The starting design, an antibody Fv with a heavy chain (HC) and a light chain (LC), had no reliably predicted resting place on its target, a redox protein from Methanomicrobiales described as a regulator of disulfide bond formation.

Target sequence: MRGADETIPDFSDLTCTNLMIRLKMLLKKAPDGTPVVCYVRRDQKDTVETPFSRSGYEVKVHKADTNRYRVSLTKCEEEPDL

Starting design: VH: QVQLVQSGAEVKKPGSSVKVSCKASGGSIRSLAISWVRQAPGQGLEWMGWILSILRVDNYAQKFQGRVIITADESSNTAYMELNSLKSEDTAVYYCAKIRTTQIIFGVVSDWLGMDIWGQGTMVTVSS VL: DIVLTQTPLSLPVSLGDQASISCRSSQSLLGSKGNTYLHWYLQKPGQSPKLLIYKVSNRFSGVPDRFSGSGSGTDFTLKISRVEAEDLGVYFCSQNFGGTRYTFGAGTKLELK

Predicted starting complex, target first:
């Protein structure tokens, strides 16, 4: 049963440029507030995390295996109050 | 047709924890977005969080962040909600509910809509 | 969090009356792609909530056409054209801007005079 591998795209073999293109294409399709999920390499995670965090996304990063991280991007609706 | 059946009522002491189960039938829990909502006696509905196992994502209401853990076990087709450090104001009926989604494969979940299928509820009473 | 304010909190009716329940949001629920994620539920006594209306005006499967939803931006209304006995209970509005976070209104109890 390998449904998770088929459902979550693995971008760990892409260049940083191609990764950003693919993510932007997925994000364009996703409604606001809908998580978009993919696998990336260790050296790609900061390339994703920093710019999307600045652009109003909640970014979650989890180590998946030795060389891959699972990244989740969700457009935030509002800042929480203190 | 998906159905959600929850574990039975529990009586707990303050400071303890409760873990409520929500077993799915008619569909795989892996592909269902399962939400937890509670209702204190005579009060309204309060969303606690959701999990979607196929994408390995979850989200929690800020009020419950750090106190609630929502999980799913694909082998038993069951979701769980564990609430820690119980207080008397946590006395409530706890519901699991399926969020209706128009799912899209490859890392994208499309529209998240209303909660279309609800479990029967689990009464949790916190008293000394 | 987005706060939903329902009015009235209690709505006494006679069977056959028209009923109207208001839900006001603390901010616009109009998404950047034109969607509005505002839903209505009915909870009958002793039962779990049931979905009635999703995305403002779409009746869920099996919901009679005497139920209608309307509104935009911050102001939303649920109407029941002719109240029947099975319509009694507590009505909740709810929002989830794109599936991230859900909130509920406090509820409106529809009850016999």
């Amino acid at each position: 049963m390998r449904g998770a591998d088929e459902t979550i795209p693995d971008f760990s073999d892409l260049t940083c440029t191609n990764l950003m293109i693919r993510l932007k294409m997925l994000l364009k399709k996703a409604p606001d507030g809908t998580p978009v999920v993919c696998y990336v390499r260790r050296d790609q995670k900061d390339t994703v995390e920093t710019p999307f965090s600045r652009s109003g996304y909640e970014v979650k990063v989890h180590k998946a295996d030795t060389n891959r991280y699972r990244v989740s991007l969700t457009k935030c609706e509002e800042e929480p109050d203190l | 047709q998906v159905q959600l059946v929850q574990s039975g009522a529990e009586v707990k002491k303050p400071g303890s924890s409760v873990k409520v189960s929500c077993k799915a039938s008619g569909g795989s829990i892996r592909s269902l977005a399962i939400s937890w909502v509670r209702q204190a006696p005579g009060q309204g509905l309060e969303w606690m969080g959701w999990i979607l196992s196929i994408l390995r994502v979850d989200n929690y209401a800020q009020k419950f962040q750090g106190r609630v853990i929502i999980t799913a076990d694909e082998s038993s087709n069951t979701a769980y909600m564990e609430l820690n450090s119980l207080k008397s104001e946590d006395t409530a009926v706890y519901y699991c509910a399926k969020i209706r989604t128009t799912q899209i494969i490859f890392g994208v979940v499309s529209d998240w809509l209303g909660m279309d299928i609800w479990g029967q509820g689990t009464m949790v009473t916190v008293s000394s | 969090d987005i706060v939903l304010t329902q009015t009235p909190l209690s709505l006494p009716v006679s069977l056959g009356d028209q009923a109207s329940i208001s839900c006001r949001s603390s901010q616009s629920l109009l998404g950047s792609k034109g969607n509005t994620y505002l839903h209505w539920y009915l909870q009958k006594p002793g039962q779990s909530p049931k979905l009635l209306i999703y995305k403002v005006s779409n009746r869920f499967s099996g919901v009679p056409d005497r139920f209608s939803g309307s509104g935009s931006g911050t102001d939303f209304t649920l109407k029941i054209s002719r109240v029947e006995a099975e319509d009694l209970g507590v009505y909740f509005c709810s929002q989830n801007f794109g599936g991230t976070r859900y909130t509920f209104g406090a509820g409106t109890k529809l009850e016999l005079k």

All structures and effects on binding were computed estimates, not measurements. Numbering runs sequentially along each chain and follows no antibody convention.

In round 1, the modeled complex suggested that LC G31R, in CDR-L1, left binding about unchanged. The arginine lay against target Asp32 and formed a salt bridge with it, where the glycine had had no dependable placement. This pairing of charges brought no clear benefit, and the starting design remained the current lead.

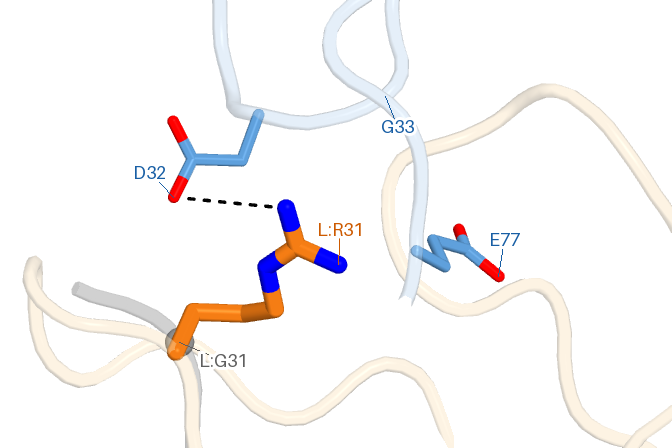
LC G31R, with the old residue in gray, the new in orange, and target Asp32, Gly33 and Glu77 in blue. Here and below, any dashes link polar atoms that lie close in one sampled model; the text follows the consensus of the predictions, so the two can differ.

What HC L55V produced in round 2 was weaker predicted binding. Valine shortened this CDR-H2 side chain and moved its branch point toward the backbone. Neither version docked convincingly, so contacts could not explain the loss, and leucine stayed.

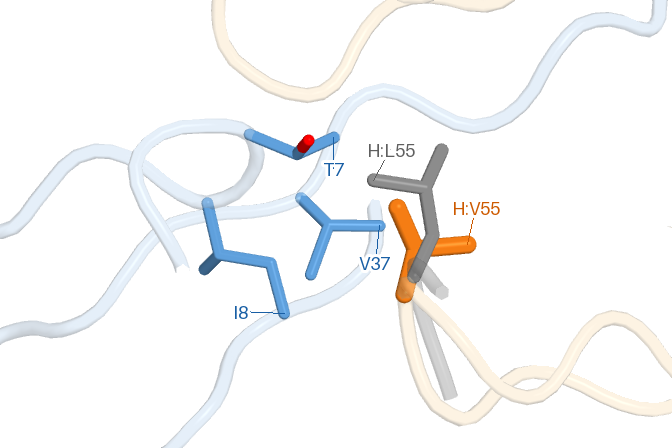
HC L55V with target Thr7, Ile8 and Val37.

In round 3, predicted affinity following HC V57G/LC G99H decreased. The pair removed a side chain from CDR-H2 and added one to CDR-L3, probably altering the flexibility of both loops. The complex remained ill defined, so neither change could be singled out, and both were dropped.

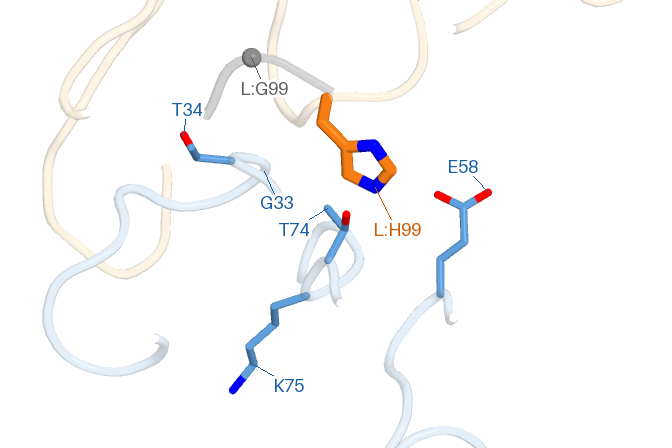
LC G99H with target Gly33, Thr34, Glu58, Thr74 and Lys75.

With LC T100R made in round 4, the antibody was predicted to bind better. A defined complex emerged, in which this CDR-L3 arginine formed salt bridges with target Glu58 and Glu77 and rested against target Gly33, Thr74 and Cys76. Its backbone also hydrogen-bonded to that of Gly33. A long cationic side chain probably suited this acidic patch as the short, neutral threonine could not. The variant became the current lead.

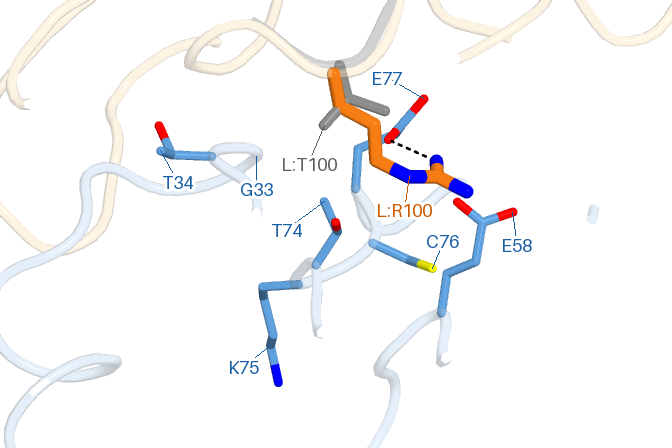
LC T100R with target Gly33, Glu58, Thr74, Cys76 and Glu77.

Round 5 indicated that if LC S32R were made, modeled binding would be compromised. The CDR-L1 serine had hydrogen-bonded to target Asp32 through both backbone and side chain, whereas with arginine the complex could no longer be placed reliably. Despite its complementary charge, arginine may have been too bulky for so close an approach. Serine was retained.

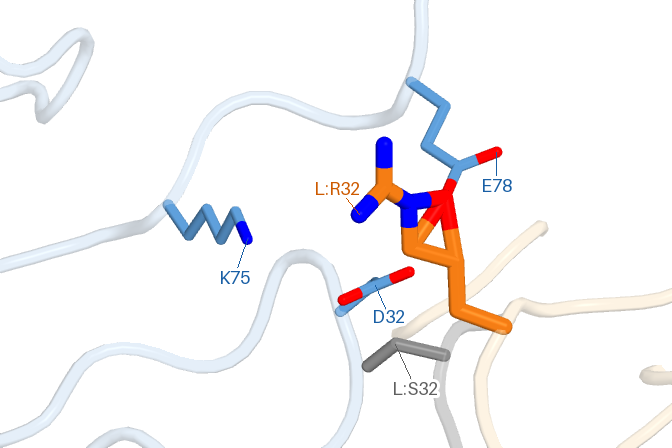
LC S32R with target Asp32, Lys75 and Glu78.

The round 6 mutant, HC R56Y/S110Y, was classed by prediction as affinity-enhancing. In CDR-H2, Arg56 had sat against the like charge of target Arg70; tyrosine kept that contact without the repulsion and also reached target Ile8. In CDR-H3, Ser110 had only grazed target Pro31, whereas Tyr110 lay against target Lys29.

Elsewhere, HC Leu55 gained contact with target Ile8, and HC Arg30 lost a salt bridge to target Asp5. Charge relief and aromatic packing were both plausible causes, though their shares could not be separated. Both changes were carried forward.

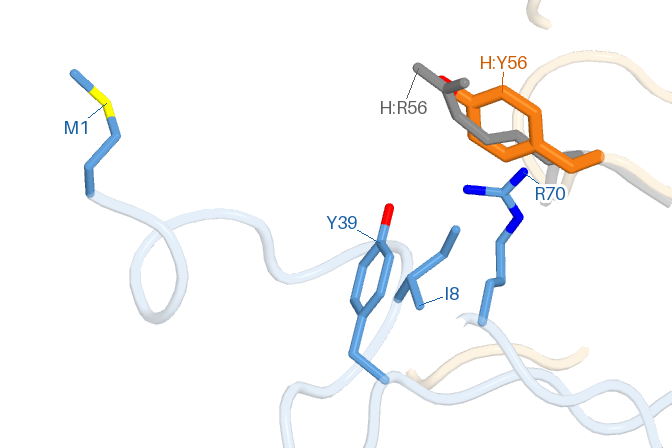
HC R56Y with target Met1, Ile8, Tyr39 and Arg70.

In round 7, the modeled complex suggested that HC L55Y loosened binding greatly relative to the current lead. Leucine had touched target Ile8, and tyrosine spread onto target Thr7 and Val37 as well, but neighboring HC Ile54 lost its contact with Thr7. Since the smaller valine had also fared poorly, the position seemed to favor the size and shape of leucine, which was kept.

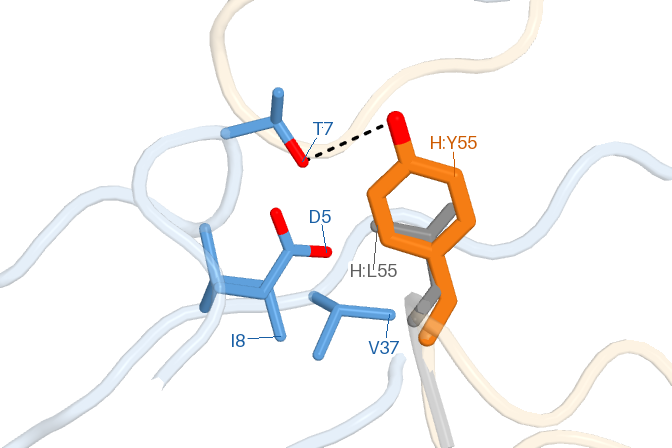
HC L55Y with target Asp5, Thr7, Ile8 and Val37.

What HC L52I/LC F97Y produced in round 8 was tighter predicted binding. HC position 52, in CDR-H2, made no lasting contact with the target in either form. In CDR-L3, Phe97 had made none either, but Tyr97 settled against target Asp32 and Glu77, its hydroxyl perhaps fitting the ring to these polar surroundings. LC Tyr37 also gained contact with target Pro31, while HC Leu55 left target Ile8. The tyrosine offered the more visible explanation, but an indirect effect of the isoleucine remained possible. Both entered the current lead.

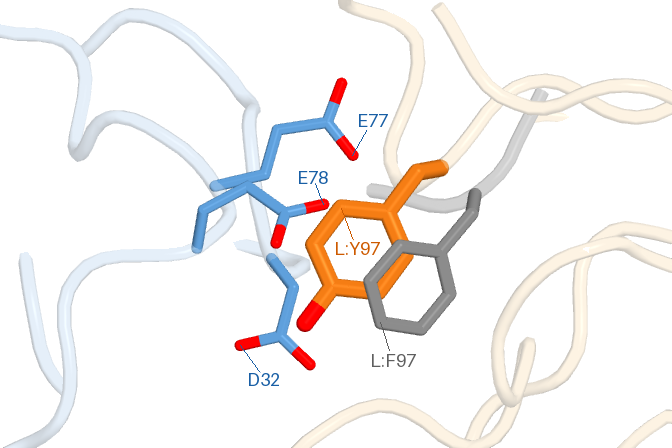
LC F97Y with target Asp32, Glu77 and Glu78.

In round 9, computed affinity following HC I104H fell. The CDR-H3 isoleucine had brushed target Thr7, and the more polar histidine instead brushed target Lys29. HC Val57 gained contact with target Pro35, and HC Val108 with target Leu26. These gains suggested a shifted fit but did not account for the decline. The change was discarded.

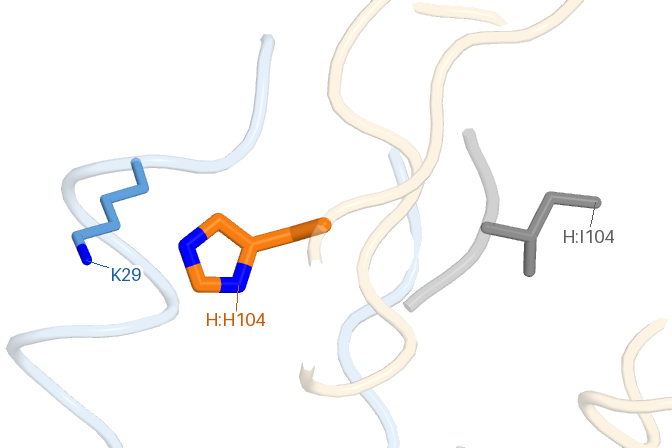
HC I104H near target Lys29, with the old binder laid onto the new pose.

When LC G31R was made again in round 10, the antibody was predicted to bind better than the current lead. Glycine had scarcely reached target Asp32, whereas arginine pressed against it. Nearby, LC Lys33 gave up a salt bridge to target Asp32 and packing against target Lys28 and Ala30, gaining a hydrogen bond to the Lys28 backbone and close contact with Asp32. LC Tyr97 also reached target Gly33. A change that had been neutral in round 1 was now adopted, its value probably depending on the intervening changes having seated the light chain.

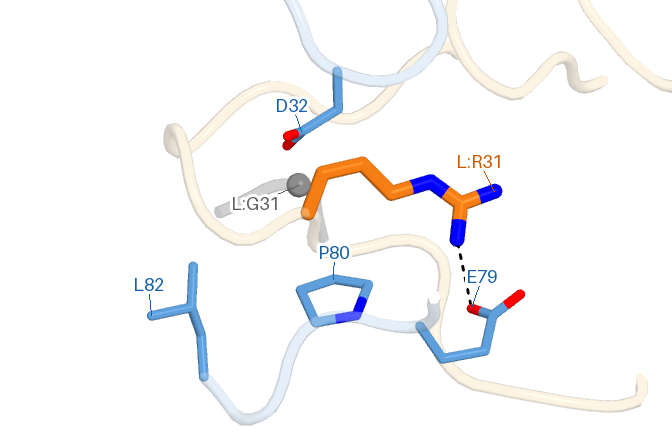
LC G31R with target Asp32, Glu79, Pro80 and Leu82.

Round 11 indicated that if HC F106G/L113T were made in CDR-H3, predicted binding would be severely compromised. Gly106 preserved the main-chain hydrogen bond to target Thr7, and HC position 113 had no persistent target contact before or after. The losses lay elsewhere: HC Val108 left target Val36, HC Tyr110 left target Lys29, and LC Gly99 lost its backbone bond to target Gly33. One or both hydrophobic side chains may have supported the shape of the loop, and both were retained.

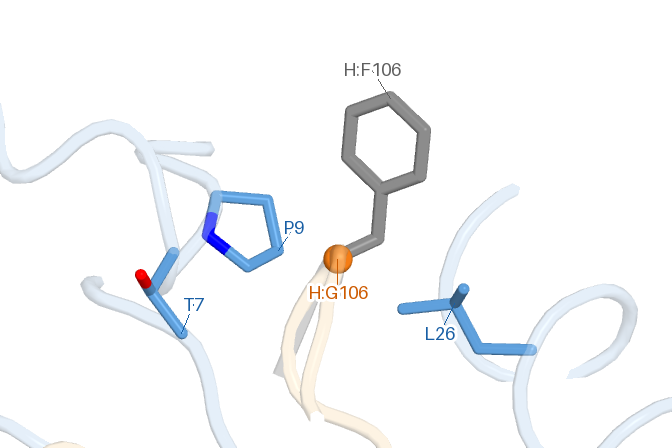
HC F106G with target Thr7, Pro9 and Leu26.

The round 12 mutant, LC S32R/G34R, was computed to be affinity-reducing. LC Arg32 formed a salt bridge with target Asp32 and touched target Asp81, at the cost of the serine's hydrogen bonds, while LC Arg34, like the glycine before it, found no stable partner. LC Lys33 lost hydrogen bonds to target Leu27 and Asp32, and HC Tyr110 left target Lys29. Extra charge in CDR-L1 appeared a poor substitute for close hydrogen bonding, and the pair was set aside.

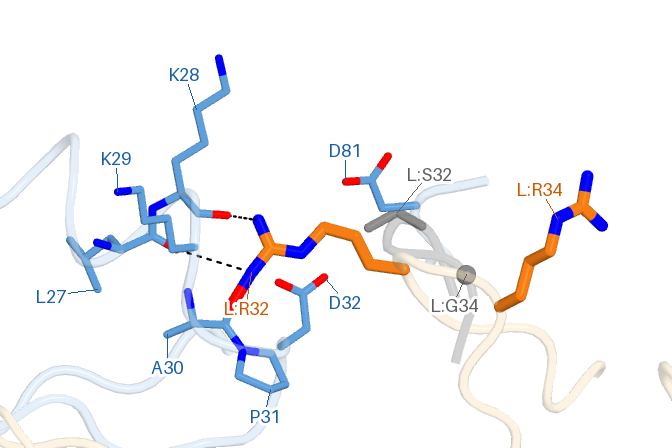
LC S32R/G34R with target Leu27 through Asp32, and Asp81.

In round 13, the modeled complex suggested that LC S28E/S32A, both in CDR-L1, made little difference to binding. LC Glu28 just reached target Leu82, where serine had had no regular contact. LC Ala32 kept the backbone hydrogen bond to target Asp32 while losing the side-chain one. Taken with the arginine results, this implied that small size mattered more there than the hydroxyl, although compensation by the glutamate was not excluded. The current lead stood.

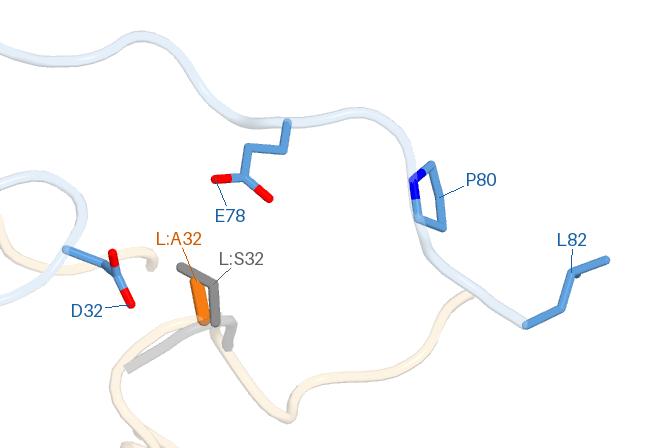
LC S32A with target Asp32, Glu78, Pro80 and Leu82.

What HC Y56D/W112L produced in round 14 was far weaker predicted binding. HC Tyr56 had covered target Ile8 and Arg70, and Trp112 of CDR-H3 had both leaned on and hydrogen-bonded to target Thr34. Without them, no dependable arrangement remained. Aspartate might have complemented Arg70 in charge but lacked the ring's surface, and the leucine side chain could donate no hydrogen bond. Either change could have dominated, and neither was kept.

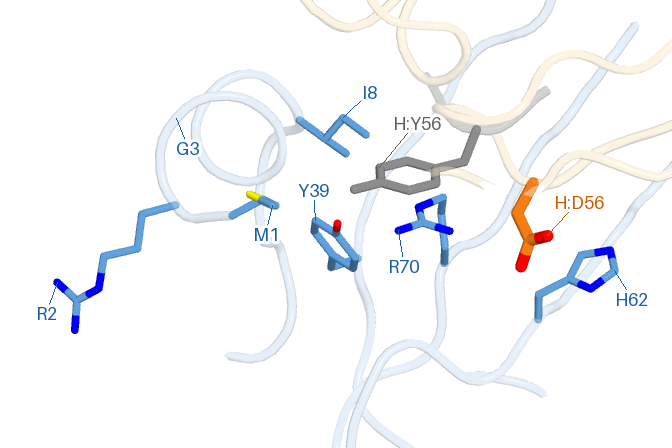
HC Y56D with target Ile8, Tyr39, His62 and Arg70.

In round 15, predicted affinity following HC I104D/F106W decreased. In CDR-H3, Asp104 exchanged a glancing contact with target Thr7 for a salt bridge to target Lys29, and Trp106 lay on target Leu26 but lost the backbone bond to Thr7. HC Val57, Val108 and Val109 gained packing, yet HC Gly107 lost its main-chain bonds to target Thr7 and Val37, and HC Tyr110 left Lys29. The new side-chain contacts apparently did not repay the lost backbone pairing, and the changes were dropped.

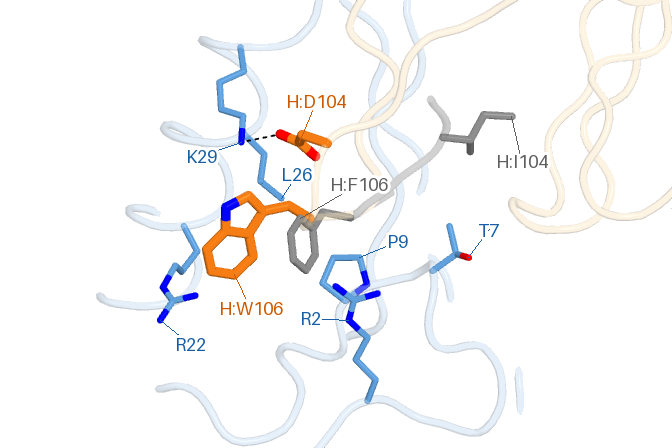
HC I104D/F106W with target Thr7, Pro9, Arg22, Leu26 and Lys29.

The best design overall was therefore that of round 10, carrying HC L52I/R56Y/S110Y and LC G31R/F97Y/T100R. It was predicted to bind far better than the starting design, through a confidently modeled interface.

Final design: VH: QVQLVQSGAEVKKPGSSVKVSCKASGGSIRSLAISWVRQAPGQGLEWMGWIISILYVDNYAQKFQGRVIITADESSNTAYMELNSLKSEDTAVYYCAKIRTTQIIFGVVYDWLGMDIWGQGTMVTVSS VL: DIVLTQTPLSLPVSLGDQASISCRSSQSLLRSKGNTYLHWYLQKPGQSPKLLIYKVSNRFSGVPDRFSGSGSGTDFTLKISRVEAEDLGVYFCSQNYGGRRYTFGAGTKLELK

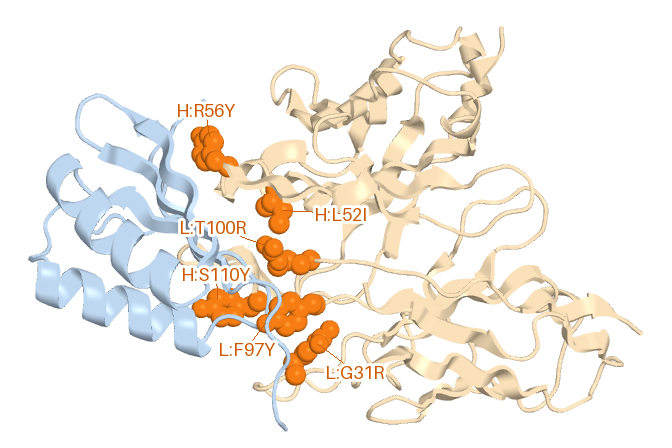
The final complex, with the target in pale blue, the binder in pale orange, and side chains that differ from the start as orange spheres.

The predictions favored a light chain gathered around target Asp32, Gly33 and the nearby acidic residues. This meant arginine at LC 31 against Asp32, arginines at LC 100 and 101 for salt bridges to target Glu58 and Glu77, respectively, and tyrosine at LC 97, hydrogen-bonded to the backbone of target Glu78. A small residue at LC 32, together with LC Lys33, Gly98 and Gly99, supplied close hydrogen bonding.

On the heavy chain, they favored aromatic side chains: Tyr56 on target Ile8 and Arg70, Tyr110 on target Lys29, and Trp112 on target Thr34, alongside the unvaried Trp50 on target Pro35. HC Ile54 and Val108 added aliphatic packing, while the backbone of HC Phe106 and Gly107 paired with target Thr7 and, for Gly107, target Val37.

The predictions disfavored arginine at LC 32, resizing HC Leu55, and designs that replaced the hydrophobic residues of CDR-H3. Added contacts or salt bridges tended not to help when they displaced established backbone hydrogen bonds.